# A minibinder along the strand edge of a TonB domain

The starting design is a 68-residue minibinder that lays its third strand alongside a strand of its target, a TonB C-terminal domain-containing protein from Polaribacter butkevichii.

Target: MRILIIILAILSLSETIHSQNKSEKEKIFEFENVEITPLFEKCKPKKKAEKEKKCVKKEIMNFIYENFSHLLVGELGLPAGKYELNSKFIIGKNGEILNIAVKSENLELKKEMETVLKLMPKFSRPGKVNGIAVSTEYSLPFKIYVE

Starting binder: QALFSAQANETGVFLVYMPELKNGEFLFKYKRITASEIQGLSKKELKKLVKEFKKRFIKFLKKEQKKQ

Folding the sequences together gives this model.
Amino acid sequence: MRILIIILAILSLSETIHSQNKSEKEKIFEFENVEITPLFEKCKPKKKAEKEKKCVKKEIMNFIYENFSHLLVGELGLPAGKYELNSKFIIGKNGEILNIAVKSENLELKKEMETVLKLMPKFSRPGKVNGIAVSTEYSLPFKIYVE
Amino acid sequence: QALFSAQANETGVFLVYMPELKNGEFLFKYKRITASEIQGLSKKELKKLVKEFKKRFIKFLKKEQKKQ
Repeated sequence: MRILIIILAILSLSETIHSQNKSEKEKIFEFENVEITPLFEKCKPKKKAEKEKKCVKKEIMNFIYENFSHLLVGELGLPAGKYELNSKFIIGKNGEILNIAVKSENLELKKEMETVLKLMPKFSRPGKVNGIAVSTEYSLPFKIYVE
Repeated sequence: QALFSAQANETGVFLVYMPELKNGEFLFKYKRITASEIQGLSKKELKKLVKEFKKRFIKFLKKEQKKQ
């Protein structure tokens, strides 16, 4: 009976270690720190990574502007104030949009931003480090101000 | 680069301004003008409201940039 309990504990620990090792092998780079910038639709390759990053940020912002329901803000009757919608997502090794996360105290605004980010097309180019496609985290600090 | 637009429905008109701040933060700023408020305004008065909103937003943006 005691030997069986020890064996079961060892097996449970082994499964936990195996799962952690798989997770730790996949490095995710921040958008600002990748060597080759992920490219979003309308953005073309540039010699300077700063110009590419500026285009990508602008075109993501334009995409959100074009797809976010501004009329929802009115329909909700939000009091004047500040509303946080801080968001992030992963740009996968094939340019796919993964792991969308939106932090907001307003559930309807949160759902709207989640819907908008789910509509984003795949990136035309992933991020790269040392010539290898990598997963890239894009952080989108975002606020709404209502007068 | 900042974008201004106006969008409308039966609940009112919204003015939207979308800059990127120096800290990499994005924002939308809204001014709601209700259907009741619009009904009482001339075309000239509405243009003045739009102009004043843009002016206040530019001032607001400069203040937010200084906090960075």

Nothing here is measured: the structures are computed, and every binding outcome is inferred from them.

Binder Phe26, Phe28 and Tyr30 form backbone hydrogen bonds with target Pro141, Lys143, Tyr145 and Glu147. Their side chains meet a largely hydrophobic surface between that strand and the target's helices. The binder's first two strands also reach those helices, while its second helix meets target Tyr145 and Glu147. Each mutant is built on the best design so far, called the template.

## The loop before the pairing strand

The first mutant combines S5W and E25Y. Binder Ser5 hydrogen-bonds to target Tyr65, while binder Glu25 touches target Pro141 and forms a salt bridge with Lys143. According to the model, the pair likely diminishes binding, so the template stays. No reliable pose emerges. Losing either polar interaction could be responsible.

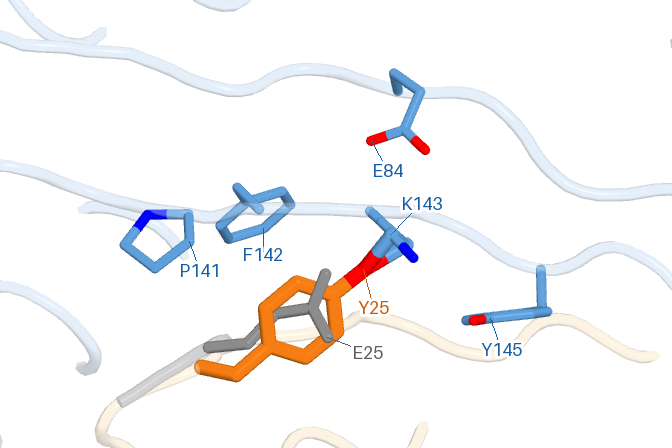
E25Y near target Pro141 and Lys143, with the old side chain gray, the new one orange and target residues blue. Here and below, any dashes link polar atoms that lie close in one sampled model; a bond that most other predictions lack is treated as absent in the text.

Next come G12M and E20M. Binder Gly12 has no consistent target contact, and Glu20 only grazes target Lys57. With both substitutions, the complex is predicted to form more readily, and this becomes the template. Met12 finds no steady partner, but Met20 rests against Lys57, perhaps favoring the lysine's hydrocarbon stem.

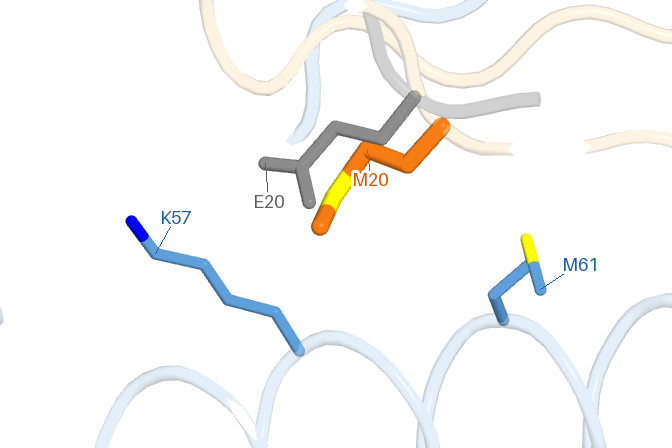
E20M beside target Lys57 and Met61.

E25W and K29V replace the binder's salt-bridge partners for target Lys143 and Glu147, respectively. Binder Lys29 also touches target Tyr145. The predicted outcome for engagement is a loss, and neither is kept. The model cannot place this mutant reliably. Both mutants lacking Glu25 suggest its charge matters, though neither isolates it.

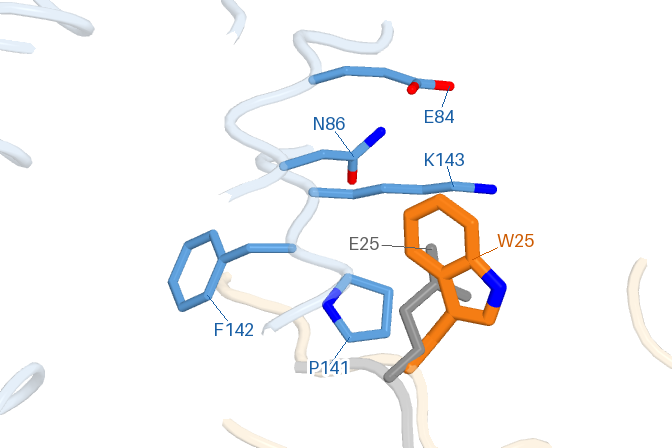
E25W near target Pro141, Phe142 and Lys143.

## The pairing strand and the helix beside it

F28K replaces a binder ring nestled among target Ile64, Tyr65, Phe68, His70 and Phe142. When it is applied, binding is expected to weaken sharply, so Phe28 stays. There is no dependable pose to inspect, but burying a charge in place of a hydrophobic ring is probably costly.

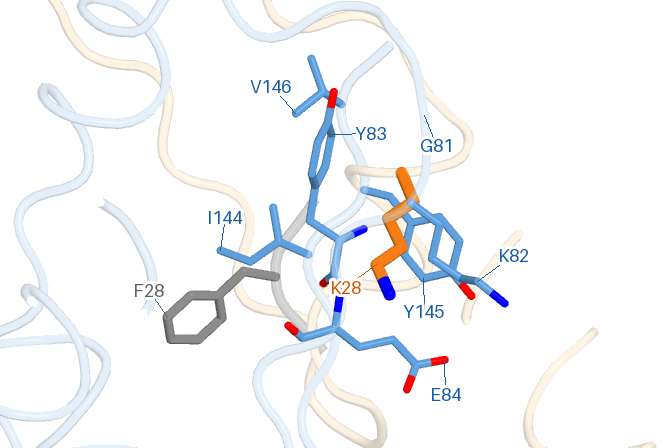
F28K laid onto the template's pose, with target Tyr83, Ile144, Tyr145 and Val146.

Q7E accompanies F26L. Binder Gln7 has no stable contact in this template, while Phe26 touches target Ile60, Met61, Ile64, Leu140 and Phe142. The model says the pair likely enhances binding, and both carry forward. Glu7 remains unengaged, and Leu26 keeps the backbone bonds and touches Met61, Ile64 and Phe142. Leucine may fit more comfortably, although its contribution is not isolated.

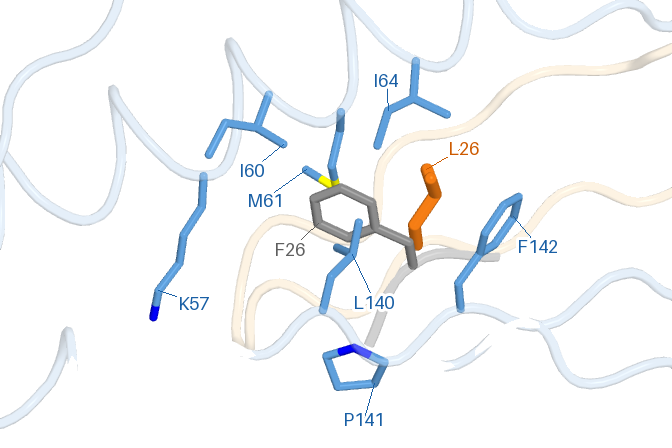
F26L among target Met61, Ile64, Leu140 and Phe142.

F60W changes a residue of the binder's second helix that leans on target Tyr145. The modelled complex forms more readily, and Trp60 joins the template. It meets the same tyrosine, while binder Ser5 gains a backbone hydrogen bond to target Tyr65. A small shift in seating may matter more than ring size.

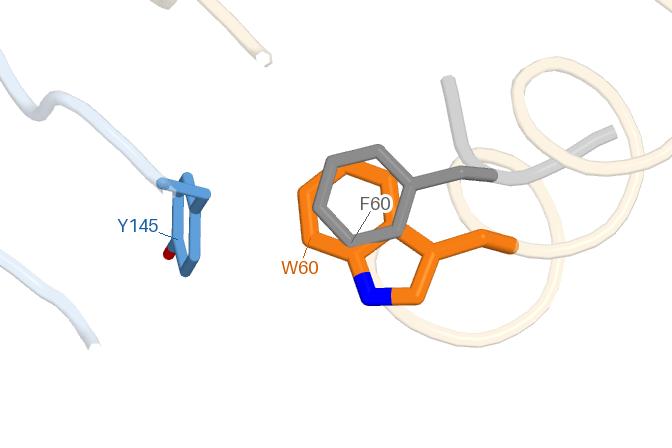
F60W beside target Tyr145.

L3I and L26Y alter two binder leucines: Leu3 touches target Tyr65, and Leu26 now touches target Met61, Ile64, Leu140 and Phe142. The computed result is a large loss of engagement, and both are dropped. Ile3 merely brushes target Asn62, and Tyr26 misses Ile64. Binder Ser5 loses its backbone bond, and binder Met18 leaves Met61. Tyrosine's bulk and hydroxyl may suit this nonpolar patch poorly, though L3I could share the blame.

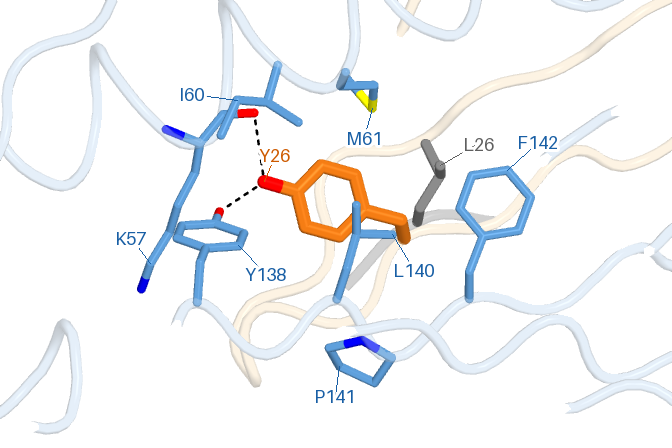
L26Y among target Met61, Leu140 and Phe142.

L26M changes that same Leu26, while Q39K alters a position in the binder's first helix with no regular target contact. Binding is predicted to weaken, leaving the template unchanged. Met26 keeps leucine's partners and Lys39 finds none, but binder Ser5 again loses its backbone bond. Methionine's greater flexibility is one possible cost.

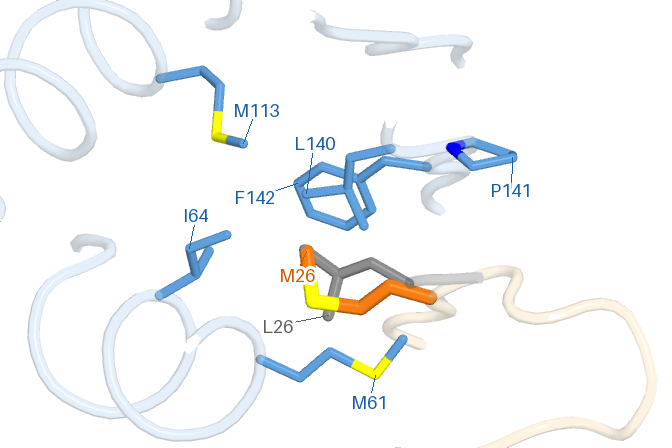
L26M among target Met61, Ile64, Leu140 and Phe142.

## The flanks of the interface

N9H replaces a binder asparagine lying against target Leu71. By the model's account, it likely diminishes binding, so Asn9 stays. His9 touches target Glu75 instead, and binder Leu27 picks up target Lys143. These contacts do not clearly explain the loss.

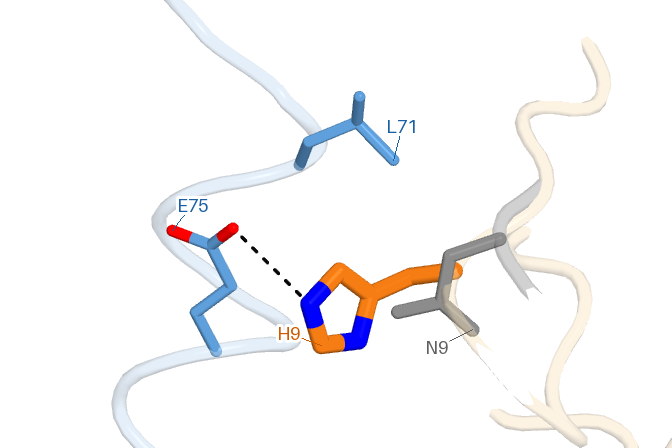
N9H near target Leu71 and Glu75.

L27E comes with K31S. Binder Leu27 rests on target Tyr145, and binder Lys31 forms a salt bridge with target Glu147. The complex is expected to form far less readily, and the mutant is discarded. Glu27 still touches Tyr145, while Ser31 offers Glu147 a hydrogen bond in place of the bridge. Adding negative charge and removing positive charge near that glutamate is plausibly unfavorable.

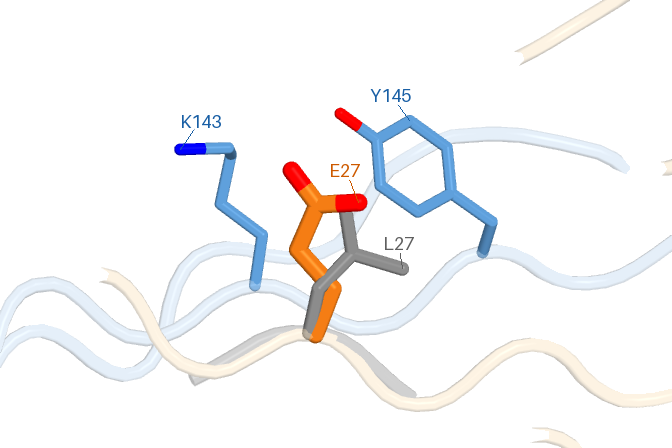
L27E beside target Lys143 and Tyr145.

F14L and V16T lie in the binder's second strand, where Phe14 touches target Gly74 and Val16 touches target Tyr65 and His70. Predicted engagement is about unchanged, so the template stands. Leu14 reaches target His70, Leu71 and Gly74, whereas Thr16 keeps only His70. Gains and losses, here and elsewhere in the interface, may cancel.

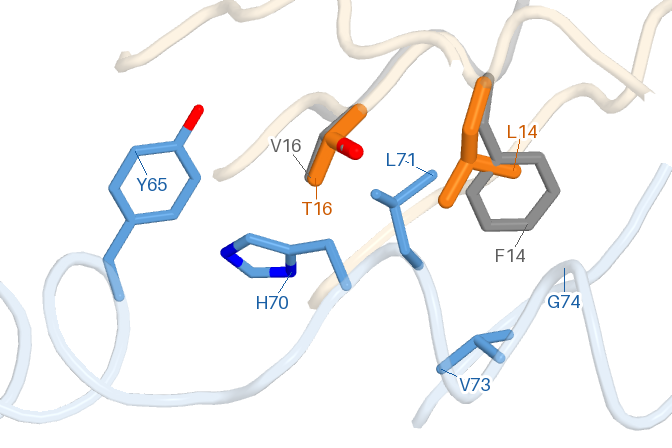
F14L and V16T near target Tyr65, His70, Leu71 and Gly74.

L21I reshapes a binder loop residue that just skims target Met61. In the model, binding weakens, so Leu21 is retained. Ile21 makes the same marginal contact, leaving the result unexplained.

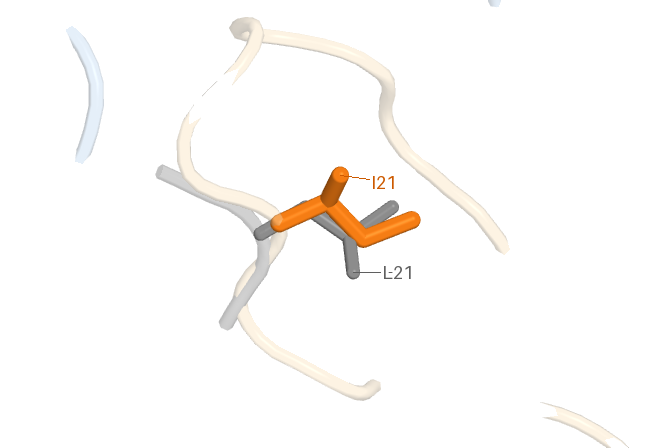
L21I, with no target residue close enough to draw.

F14I alone replaces the binder ring on target Gly74. The model suggests this likely enhances binding, and it enters the template. Ile14 touches target His70, Leu71 and Gly74, and binder Met12 gains target Leu71 and Glu75. Binder Met18 trades target Met61 for His70, and binder Ser5 loses its bonds to target Tyr65. A compact aliphatic side chain may sit better against this helix. Leucine reaches the same partners, so V16T may mask a similar benefit in the earlier mutant.

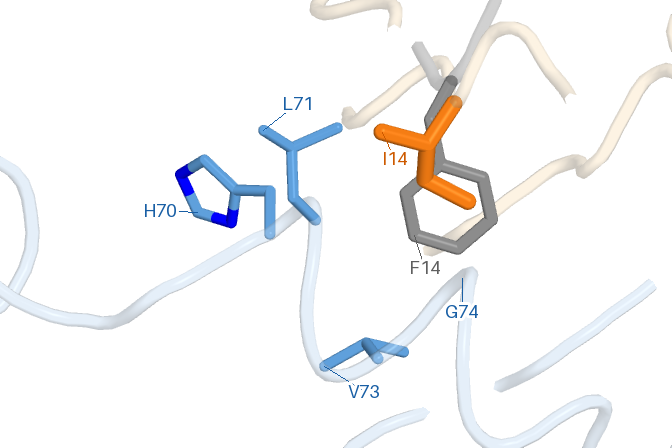
F14I against target His70, Leu71 and Gly74.

S5L is paired with W60L. Binder Ser5 now lacks a steady partner, and Trp60 lies on target Tyr145. The computed outcome is an improvement in engagement, and both are adopted. Leu5 grazes target His70, and Leu60 keeps Tyr145. Among other shifts, binder Met18 gains a backbone hydrogen bond to target Tyr65 as binder Pro19 loses one. The benefit may come from this resettling, with neither substitution separately responsible for certain.

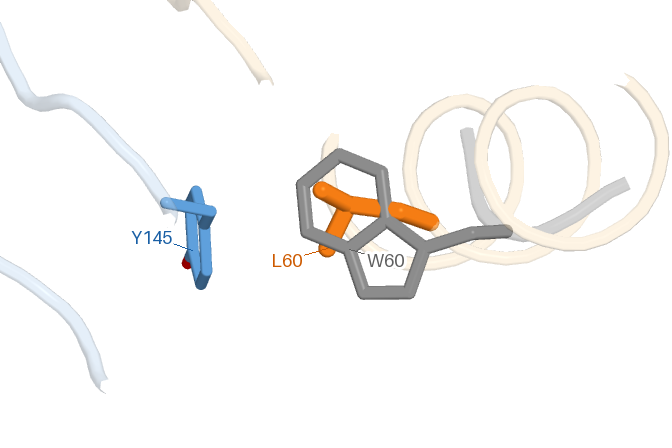
W60L beside target Tyr145.

## The aromatic residues of the pairing strand

F28M and Y30S replace two binder rings. Phe28 touches target Ile64, Tyr65, Phe68, His70, Phe142 and Ile144, while Tyr30 hydrogen-bonds to target His70 and touches Val73 and Ile144. Binding is predicted to weaken greatly, so both rings stay. Strand pairing survives, but Met28 loses Ile64, Tyr65 and Phe68 while gaining Val73, and Ser30 keeps only its backbone bonds. Pairing apparently cannot make up for lost side-chain burial.

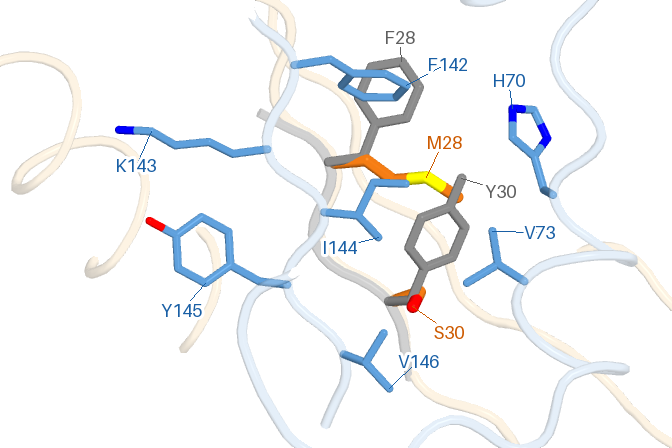
F28M and Y30S near target His70, Val73, Phe142 and Ile144.

Y30S, removing the same ring from target His70, Val73 and Ile144, now accompanies A35M, at a binder position without lasting target contact. The complex is predicted to form far less readily, and the template holds. No trustworthy pose results. Since Phe28 is intact, losing Tyr30 is the likeliest cause, though A35M is not tested alone.

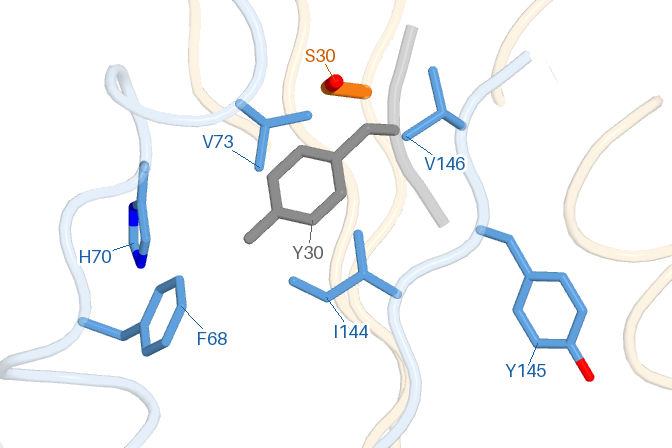
Y30S near target His70, Val73 and Ile144.

## The whole interface

The best design carries S5L, Q7E, G12M, F14I, E20M, F26L and F60L. Its interface is confidently modelled, and its predicted binding is far better than the starting design's.

Final binder: QALFLAEANETMVILVYMPMLKNGELLFKYKRITASEIQGLSKKELKKLVKEFKKRFIKLLKKEQKKQ

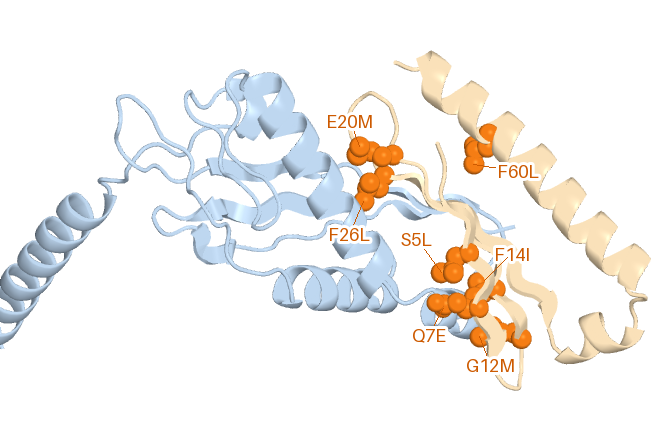
The final complex, with the target pale blue, the binder pale orange and side chains that differ from the start as orange spheres.

The predictions favor a binder strand paired with target Pro141 through Glu147, with aromatic Phe28 and Tyr30 filling the adjacent hydrophobic surface. At binder position 26, designs with leucine fare best, though every comparison includes a second substitution. Around this core, the favored binder has isoleucine at 14 against target His70 and Leu71, methionines at 12 and 20, and a hydrophobic residue at 60, not necessarily aromatic, on target Tyr145.

The predictions also favor complementary charges: binder Glu25 facing target Lys143, and binder Lys29, Lys31 and Arg56 around target Glu147. They argue against putting a charge at binder position 28, shrinking Tyr30, giving up those salt bridges or adding an acid at 27, and they prefer Asn9 to histidine and Leu21 to isoleucine.